Engineer: The site on this target, the ribonuclease VapC from Pseudomonadota, mixes hydrophobic helix surfaces with charged and polar side chains. A binder has to cover the greasy parts without burying a charge that has no partner.

The target sequence is: MPATSRRLLLDVNVWVALLDEQHVHNQAAIALWQRPGLRIATCPLTENGALRICAMPGLGRGRPASLATIRAAMQRACGDVDHQFWPDALSLIRGDALDFSRISGHNQITDAYLLALAVHHGGALASFDQRIALSAVRSATPDHLLLL

The starting design, an 85-residue minibinder, is: MELRVRLRFTYREYRDKRGRRRARVIARLFNPRTGRVYFTDTFSIPLPDHVKTPGDVRIVATVEYIVQVMSRDPREKIEEALRRQ

Predicted complex (target, then binder):
């Protein structure tokens, strides 16, 4: 099953691009939204990350958007499509979802966790980050990752 | 091959018949290098009480653009606009 047919866990960077019309990847994020039958997921880490990052002051944007407004925007977007919330289901220190010998830097942990969570749910991770290491996640295949 | 498009909003706040805050939004899809506007669309968005700053309005406008404008058959509008350049 290709990634485009799976429920897509949207990485934080996808939410950031989607909700900022000035973002260089805004049109690519919007194009994702136009896919027929789009099914998405969020999880605690992606909801937390999107709220925090979208609320940060941006260069040339003036005042940042409020947390209440970002939350409402995410609710509106999720209500427009088939959305699921995925609770955290994986322990990185109990079990073997990740192959830590294939994680080369500390900045890969969150992406690897999100990919593993997507595999766990039979979905795919959608992300703009081209450095996500499939080999770090046991059971991950190219069909579990949609690079935008 | 350097065709890049960006979205830009301008808006004006108003109140509807029931006194609720809204904005009329003009969305322009344009080439950021040349400034050429490929197409323009207009839509209305709600401005609930938590929407207080221009940043808030832009976030609401962005999500409502996706839901209202792009979901109504946006592929044909974008393709037609790109063909007109």
């Amino acid at each position: 099953m290709p990634a485009t047919s799976r429920r897509l866990l949207l990485d934080v960077n996808v939410w950031v691009a989607l909700l900022d019309e000035q973002h260089v990847h805004n049109q690519a994020a919007i194009a994702l939204w136009q896919r027929p039958g789009l099914r998405i997921a969020t999880c605690p880490l992606t909801e937390n990350g999107a709220l925090r990052i979208c609320a940060m002051p941006g260069l040339g944007r003036g005042r940042p958007a409020s947390l209440a407004t970002i939350r409402a925007a995410m609710q509106r977007a999720c209500g427009d499509v088939d959305h699921q919330f995925w609770p955290d289901a994986l322990s990185l220190i109990r079990g073997d979802a990740l192959d830590f010998s294939r994680i080369s830097g500390h900045n890969q942990i969150t992406d690897a966790y999100l990919l593993a969570l997507a595999v766990h749910h039979g979905g795919a991770l959608a992300s703009f980050d081209q450095r996500i290491a499939l080999s770090a996640v046991r059971s991950a295949t190219p069909d579990h990752l949609l690079l935008l | 091959m350097e065709l890049r498009v960006r979205l830009r909003f301008t808006y004006r706040e108003y109140r509807d018949k029931r006194g609720r805050r809204r904005a009329r939004v003009i969305a322009r899809l344009f080439n950021p290098r040349t400034g050429r506007v490929y197409f323009t669309d207009t839509f209305s968005i709600p401005l609930p009480d938590h929407v207080k700053t221009p940043g808030d309005v832009r976030i609401v406008a962005t999500v409502e653009y996706i839901v209202q404008v792009m979901s109504r058959d946006p592929r044909e509008k974008i393709e037609e606009a790109l063909r007109r350049q």

Analyst: Every effect described here rests on how a predicted interface is rated, so structures and outcomes alike are computed rather than measured.

Engineer: I need a binder predicted to be at least as good as the start, our working design. Does p.Leu7Tyr/p.Gly55Tyr clear that bar?

Analyst: Yes, it is predicted to match it. In the binder's first strand, Tyr7 trades leucine's contact with target Glu21 for Gln27 and Ile30. In the first helix, Tyr55 lies against target Arg61, Pro64 and Ala65, a loop that glycine only grazes. Binder Asp56 loses hydrogen bonds to target Ser66 and Thr69, perhaps cancelling the added packing. Neither replacement is kept.

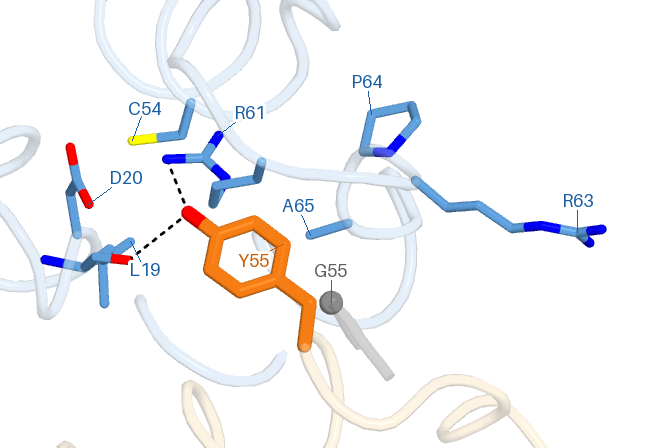
Binder p.Gly55Tyr near target Arg61, Pro64 and Ala65, with the old side chain gray, the new one orange and target residues blue. The close-ups each come from a single predicted structure, whose polar contacts are dashed; the description keeps to bonds found in a majority of the models.

Engineer: Would p.Phe9Asn/p.Ile59Met outcompete the working design for the target?

Analyst: Plausibly not; they look evenly matched in the predictions. Asn9, in the first strand, stays against target Glu21 and adds hydrogen bonds to it. Met59, in the first helix, keeps isoleucine's contacts with target Leu19, Ala65 and Thr69 and also reaches Ile70 and Ala73. Binder His50 loses its backbone hydrogen bond to target Thr69, which may offset this. The start stays.

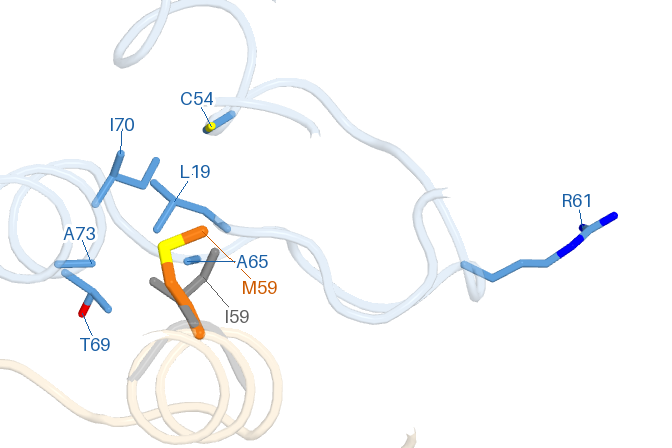
Binder p.Ile59Met near target Leu19, Thr69, Ile70 and Ala73.

Engineer: Should p.Glu64Pro/p.Ile66Val be expected to bind worse than the working design?

Analyst: Yes, it is predicted to be far worse, and is dropped. In the working design's first helix, Glu64 forms a salt bridge with target Arg76, and Ile66 nestles against target Leu18, Ile30 and Trp33. The variant cannot be placed reliably. Proline probably disrupts the helix and valine may underfill the hydrophobic patch, but their effects cannot be separated.

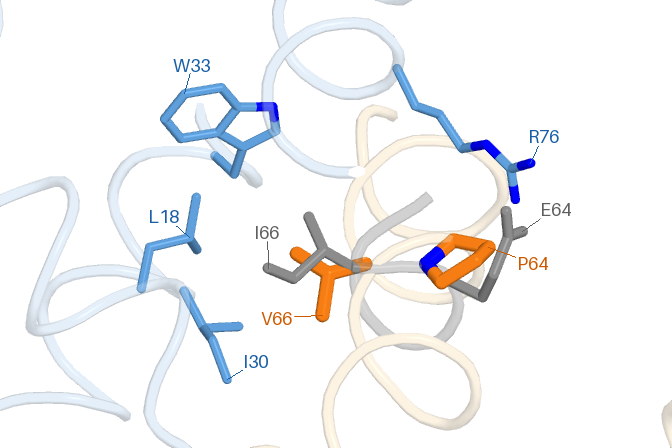
Binder p.Glu64Pro/p.Ile66Val with target Leu18, Ile30, Trp33 and Arg76.

Engineer: Does p.Leu7His/p.Val51Lys give better predicted affinity?

Analyst: No, much poorer predicted affinity, so it is set aside. His7 still touches target Glu21 and adds a hydrogen bond to Gln27. Binder loop residue Val51 brushes target Thr69, whereas Lys51 finds no lasting partner. Its neighbour His50 loses its hold on target Ala68 and Thr69. That loss may outweigh the new hydrogen bonds to target Glu21, Arg63 and Pro64.

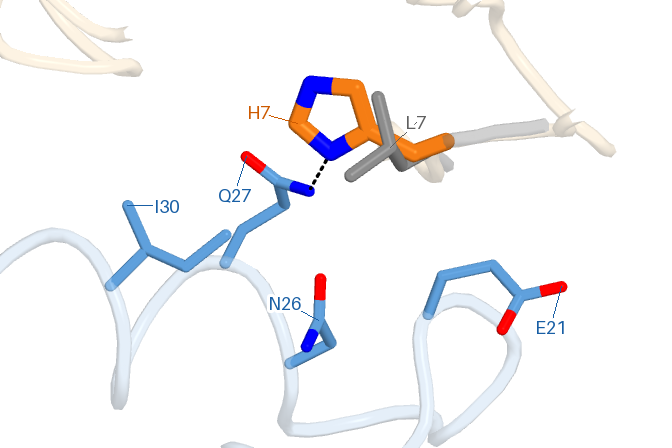
Binder p.Leu7His near target Glu21 and Gln27.

Engineer: Does p.Arg58Trp/p.Val63Arg reduce predicted binding?

Analyst: Yes, predicted binding falls sharply, and the pair is discarded. In the first helix, Arg58 forms salt bridges with target Asp20 and Glu21, which tryptophan cannot do. Binder Val63 fits against target Ala73, Arg76 and Ala77, where arginine would bring bulk and a like charge. Either could be responsible, and no dependable bound arrangement emerges.

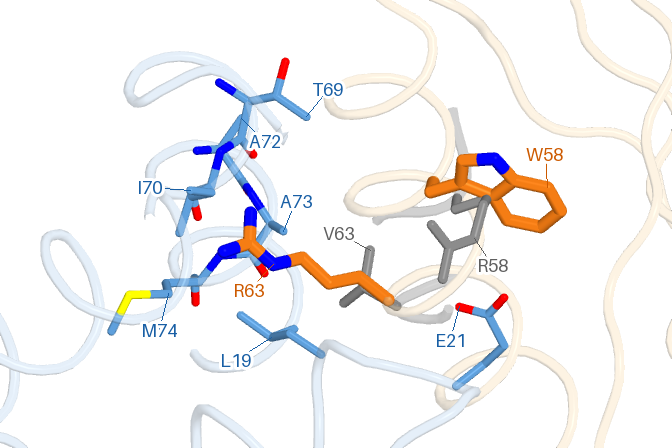
Binder p.Arg58Trp/p.Val63Arg overlaid on the earlier design's pose, with target Leu19, Glu21 and Ala73.

Engineer: Is p.Asp41His/p.Gly55Lys predicted to be at least as good as the working design?

Analyst: Yes, it is predicted to surpass it, and becomes the working design. Binder position 41, in the third strand, has no persistent target contact before or after. Lys55 rests on target Ala65, which glycine hardly reaches. Binder His50 gains a backbone hydrogen bond to target Ser66 and binder Arg58 settles against target Glu21, although binder Ile59 leaves Ala65. Better seating may explain the gain, but neither replacement can be credited alone.

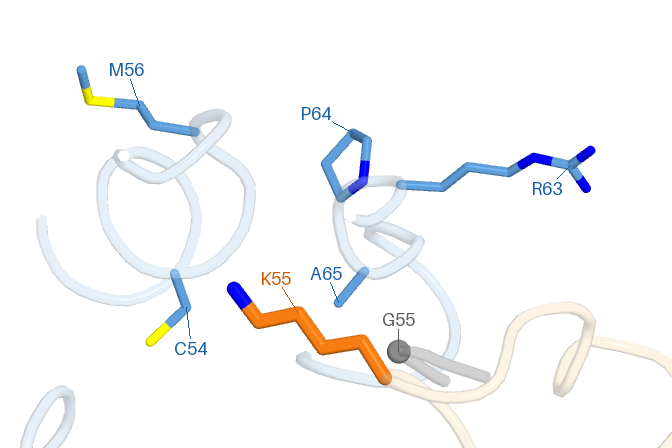
Binder p.Gly55Lys near target Arg63, Pro64 and Ala65.

Engineer: Would p.Leu29Phe/p.Lys55Glu outcompete this new working design?

Analyst: No, it is predicted to lose by a wide margin, so it is not kept. Binder position 29, in the second strand, only skims target Gln27 either way. Glu55 keeps the contact with target Ala65 and adds Pro64. The contacts do not explain the loss, nor does simple charge matching, since this target loop carries arginines.

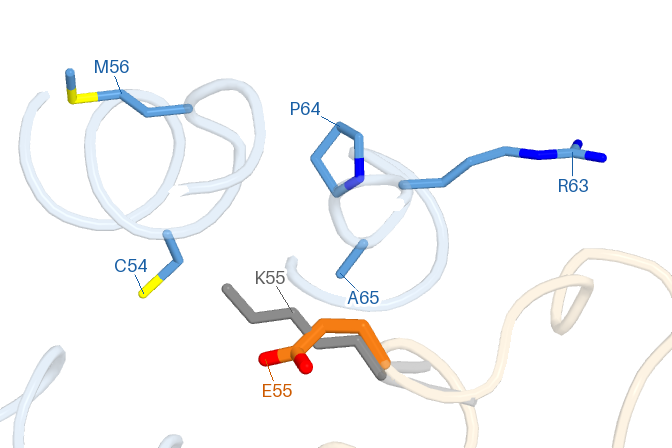
Binder p.Lys55Glu near target Arg63, Pro64 and Ala65.

Engineer: Should we expect p.Ile59Lys/p.Val63Leu to bind worse?

Analyst: Yes, far worse in the predictions, and it is dropped. The binder sits differently: Lys59 meets target Trp33 and Asp80 instead of Thr69, and Leu63 meets target Gln34 instead of Ala73, Arg76 and Ala77. A charge and a larger side chain on this helix face may fit the original arrangement poorly.

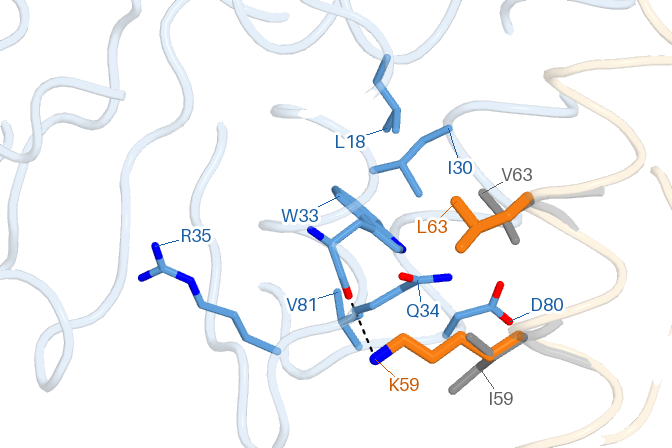
Binder p.Ile59Lys/p.Val63Leu with target Trp33, Gln34 and Asp80, the old binder overlaid on the new pose.

Engineer: Does p.Leu7Lys/p.Arg75Met improve computed affinity?

Analyst: No, computed affinity is poorer, and the working design stays. Leu7 has only light contacts at this stage, while Lys7 hydrogen-bonds to target Asn26 and Gln27. In the binder's second helix, Met75 gives up arginine's hydrogen bond to Gln27. The new bonds may not repay that loss and the cost of stripping water from lysine.

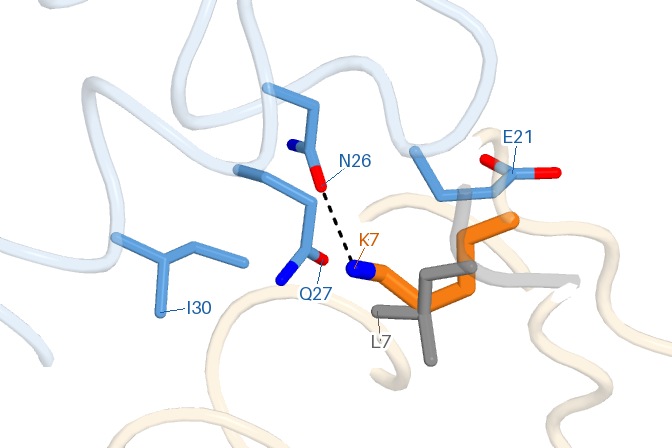
Binder p.Leu7Lys near target Asn26 and Gln27.

Engineer: Does p.His50Ser/p.Val63Ala clear the bar set by the working design?

Analyst: No, it is predicted to fall short, so it is set aside. Ser50 retains backbone hydrogen bonds to target Ser66 and Thr69, but loses histidine's packing against Ala68 and Thr69 and its side-chain hydrogen bond. Binder Ala63 no longer reaches target Ala77, and binder Met70 shifts from target Ile30 and Gln34 to Trp33 and Val81. The smaller side chains plausibly leave the target helix less well covered.

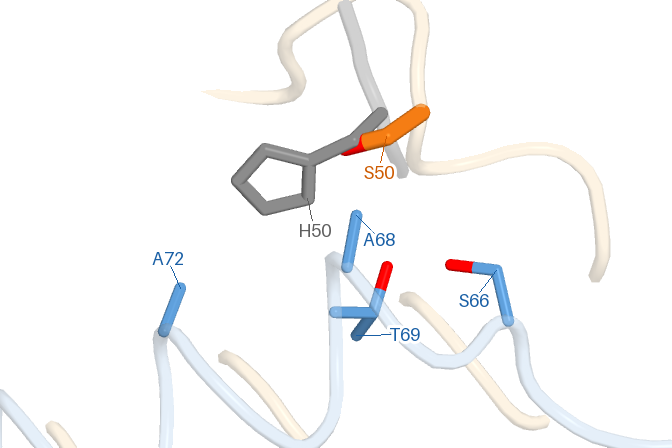
Binder p.His50Ser near target Ser66, Ala68 and Thr69.

Engineer: Would p.Leu3Pro/p.His50Phe outcompete the working design?

Analyst: Plausibly not; the predictions put them level, and nothing is carried forward. Near the binder's N-terminus, Pro3 loses leucine's contact with target Val24. Phe50 lacks histidine's side-chain hydrogen bond, yet keeps the backbone bonds and covers target Ala68, Thr69 and now Ala72. Set beside serine, this suggests that the ring matters more than its polarity.

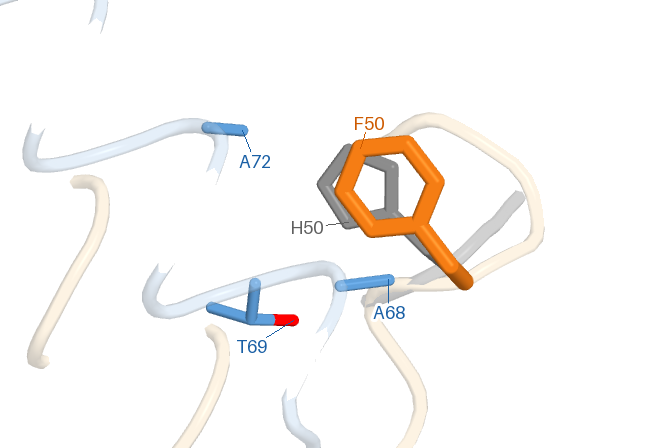
Binder p.His50Phe near target Ala68, Thr69 and Ala72.

Engineer: Is p.Met1Leu/p.Glu76Leu expected to bind worse?

Analyst: No, it is expected to bind about the same. The binder's first residue has no stable target contact in either form. In its second helix, Glu76 grazes target Gln34, while Leu76 makes a backbone hydrogen bond to it, with no evident benefit. The working design stands.

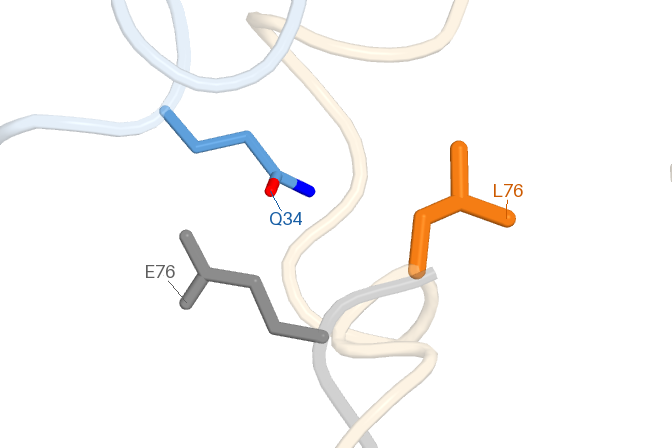
Binder p.Glu76Leu with target Gln34, the old binder overlaid on the new pose.

Engineer: Does p.Leu3Tyr/p.Glu64His give better modelled affinity?

Analyst: No, modelled affinity is about equal, so neither is kept. Tyr3 loses the contact with target Val24, and His64 replaces the salt bridge and packing at target Arg76 with a hydrogen bond. That bridge seems dispensable here, though a new one between binder Arg58 and target Asp20 may compensate.

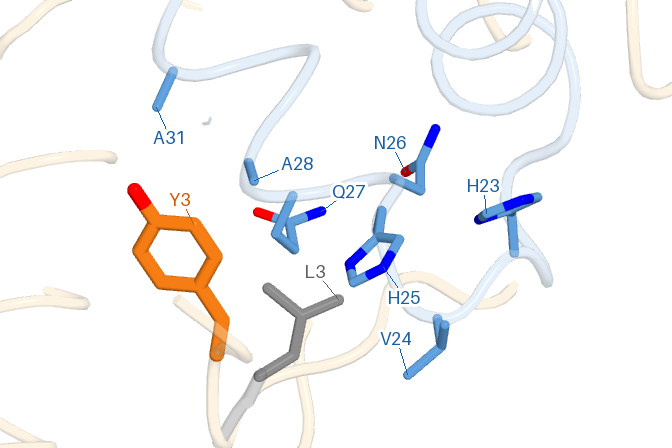
Binder p.Leu3Tyr with target His23, Val24 and Gln27.

Engineer: Does p.Ile59Asp/p.Glu64Gln reduce predicted binding?

Analyst: Yes, the predicted reduction is large, and the variant is discarded. It has no trustworthy placement, so only the old contacts are known: Ile59 with target Thr69, and Glu64 with target Arg76. Since histidine is tolerated at binder position 64, I suspect the aspartate, a charge facing largely nonpolar surface, though it is not isolated.

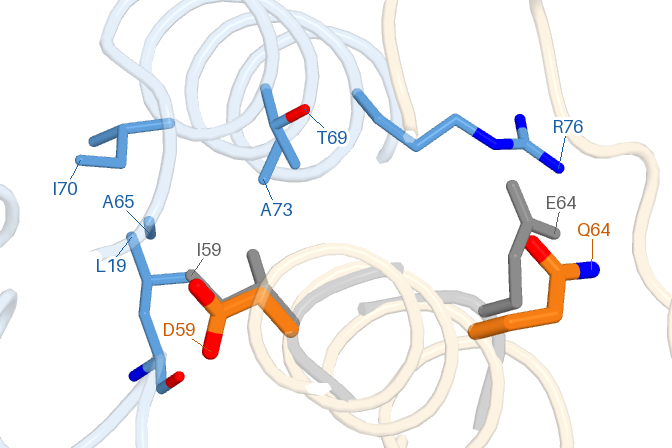
Binder p.Ile59Asp/p.Glu64Gln overlaid on the earlier design's pose, with target Leu19, Thr69 and Arg76.

Engineer: Does p.His50Glu/p.Met70Gly at least match the working design?

Analyst: No, it is predicted to fall far short, and is dropped. Glutamate removes the ring lying on target Ala68 and Thr69. Glycine removes the side chain covering target Ile30 and Gln34, and may loosen the binder's first helix. These are inferences from the old contacts, because the variant's position is uncertain.

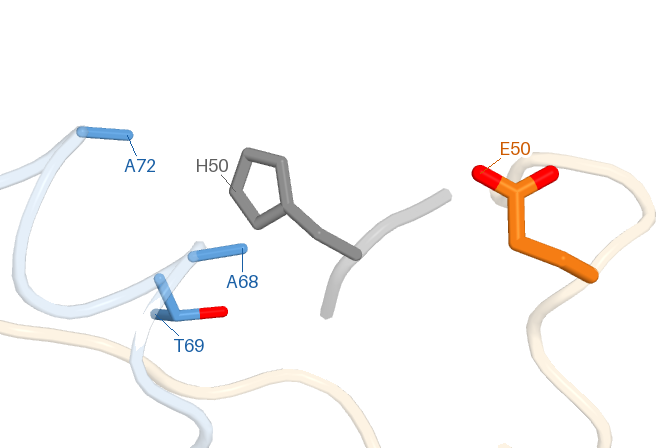
Binder p.His50Glu overlaid on the earlier design's pose, with target Ala68, Thr69 and Ala72.

Engineer: Would p.Val5Leu/p.Val69Ile outcompete the working design?

Analyst: Yes, on the predictions it plausibly would, and it becomes the working design. Binder loop residue Leu5 only brushes target Gln27, as valine does, and position 69 in the first helix has no consistent target contact either way. Binder Leu29 now leans on Gln27. The larger side chains may adjust the binder's own packing, but the contacts explain little.

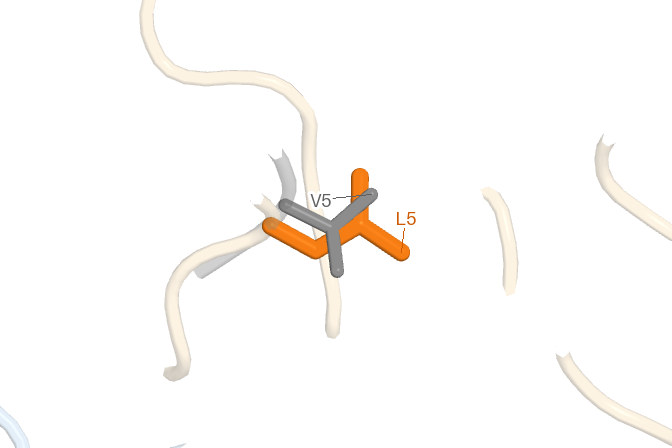
Binder p.Val5Leu, with no target residue close enough to be drawn.

Engineer: Should we expect p.Met70Arg/p.Glu76Ala to bind worse than that design?

Analyst: No, predicted binding is about the same, and neither is adopted. Arg70 exchanges methionine's packing against target Ile30 and Gln34 for hydrogen bonds to Trp33 and Gln34 and a salt bridge with Asp80. Binder position 76 stays without a firm partner. Polar contacts can apparently stand in for nonpolar ones at this end of the helix.

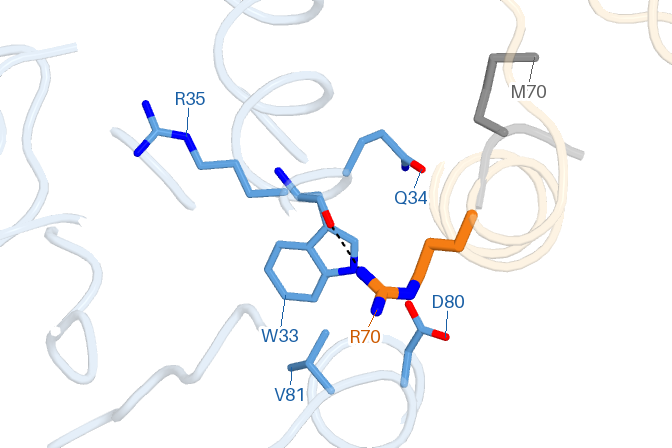
Binder p.Met70Arg with target Trp33, Gln34 and Asp80, the old binder overlaid on the new pose.

Engineer: Does p.Lys55Ala/p.Asp73Asn give better predicted affinity?

Analyst: No, predicted affinity is poorer, so it is set aside. Ala55 touches target Pro64 as well as Ala65, and binder loop position 73 has no steady partner in either form. Binder Glu64 loses packing against target Arg76 and binder Met70 leaves target Ile30, but other contacts form, so the cause is unclear.

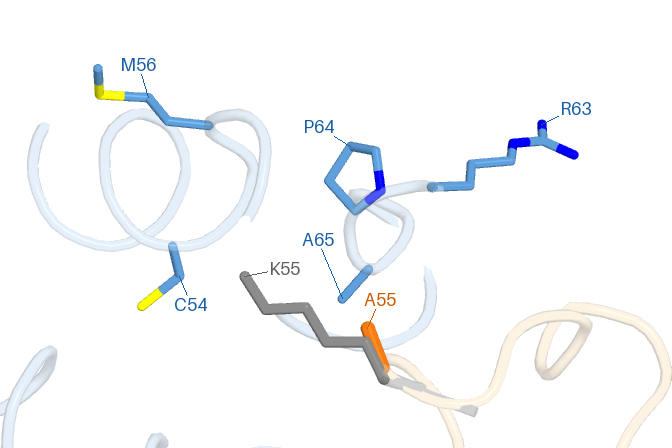
Binder p.Lys55Ala near target Pro64 and Ala65.

Engineer: Does p.Thr62Ser/p.Asp73Gln reduce predicted binding?

Analyst: No, predicted binding holds. In the first helix, Ser62 touches target Leu19 as threonine does, suggesting that the methyl group is not essential. Gln73 adds a backbone hydrogen bond to target Gln34 and binder Arg58 gains a salt bridge with target Asp20, while binder Glu64 loses packing against target Arg76. The working design is unchanged.

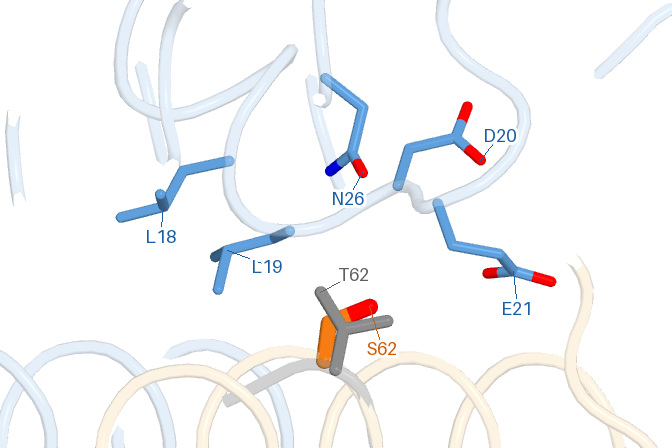
Binder p.Thr62Ser near target Leu18, Leu19 and Glu21.

Engineer: Which design is best overall?

Analyst: It is p.Val5Leu/p.Asp41His/p.Gly55Lys/p.Val69Ile, which is predicted to bind better than the start and has a confidently modelled interface.

Its sequence is: MELRLRLRFTYREYRDKRGRRRARVIARLFNPRTGRVYFTHTFSIPLPDHVKTPKDVRIVATVEYIVQIMSRDPREKIEEALRRQ

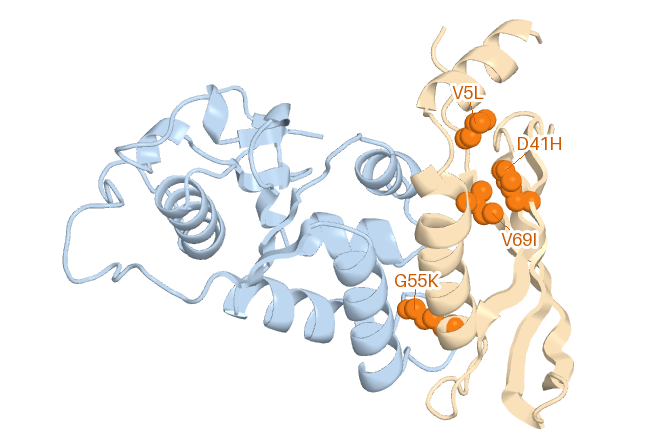
The whole final complex, with the target pale blue, the binder pale orange and side chains that differ from the start as orange spheres.

Engineer: What does this target want from a binder?

Analyst: The predictions favor a helix with a closely fitted nonpolar face: binder Ile59 on target Thr69, Val63 on target Ala73, Arg76 and Ala77, and Ile66 on target Leu18, Ile30 and Trp33. Methionine is also tolerated at 59. Charged partners flank that face, binder Arg58 for target Glu21 and binder Glu64 for target Arg76, with histidine acceptable at 64. Elsewhere on the binder, they favor a ring at 50, lysine at 55, leucine or tyrosine at 7, and a long side chain such as methionine or arginine at 70.

Because the replacements come in pairs, each preference is an inference. With that caution, the predictions argue against charge at binder position 59, resizing Val63, trimming Ile66, tryptophan at 58, glutamate at 50 or 55, and new proline or glycine within the first helix. They favor keeping the binder's helix and His50 loop seated over simply adding contacts.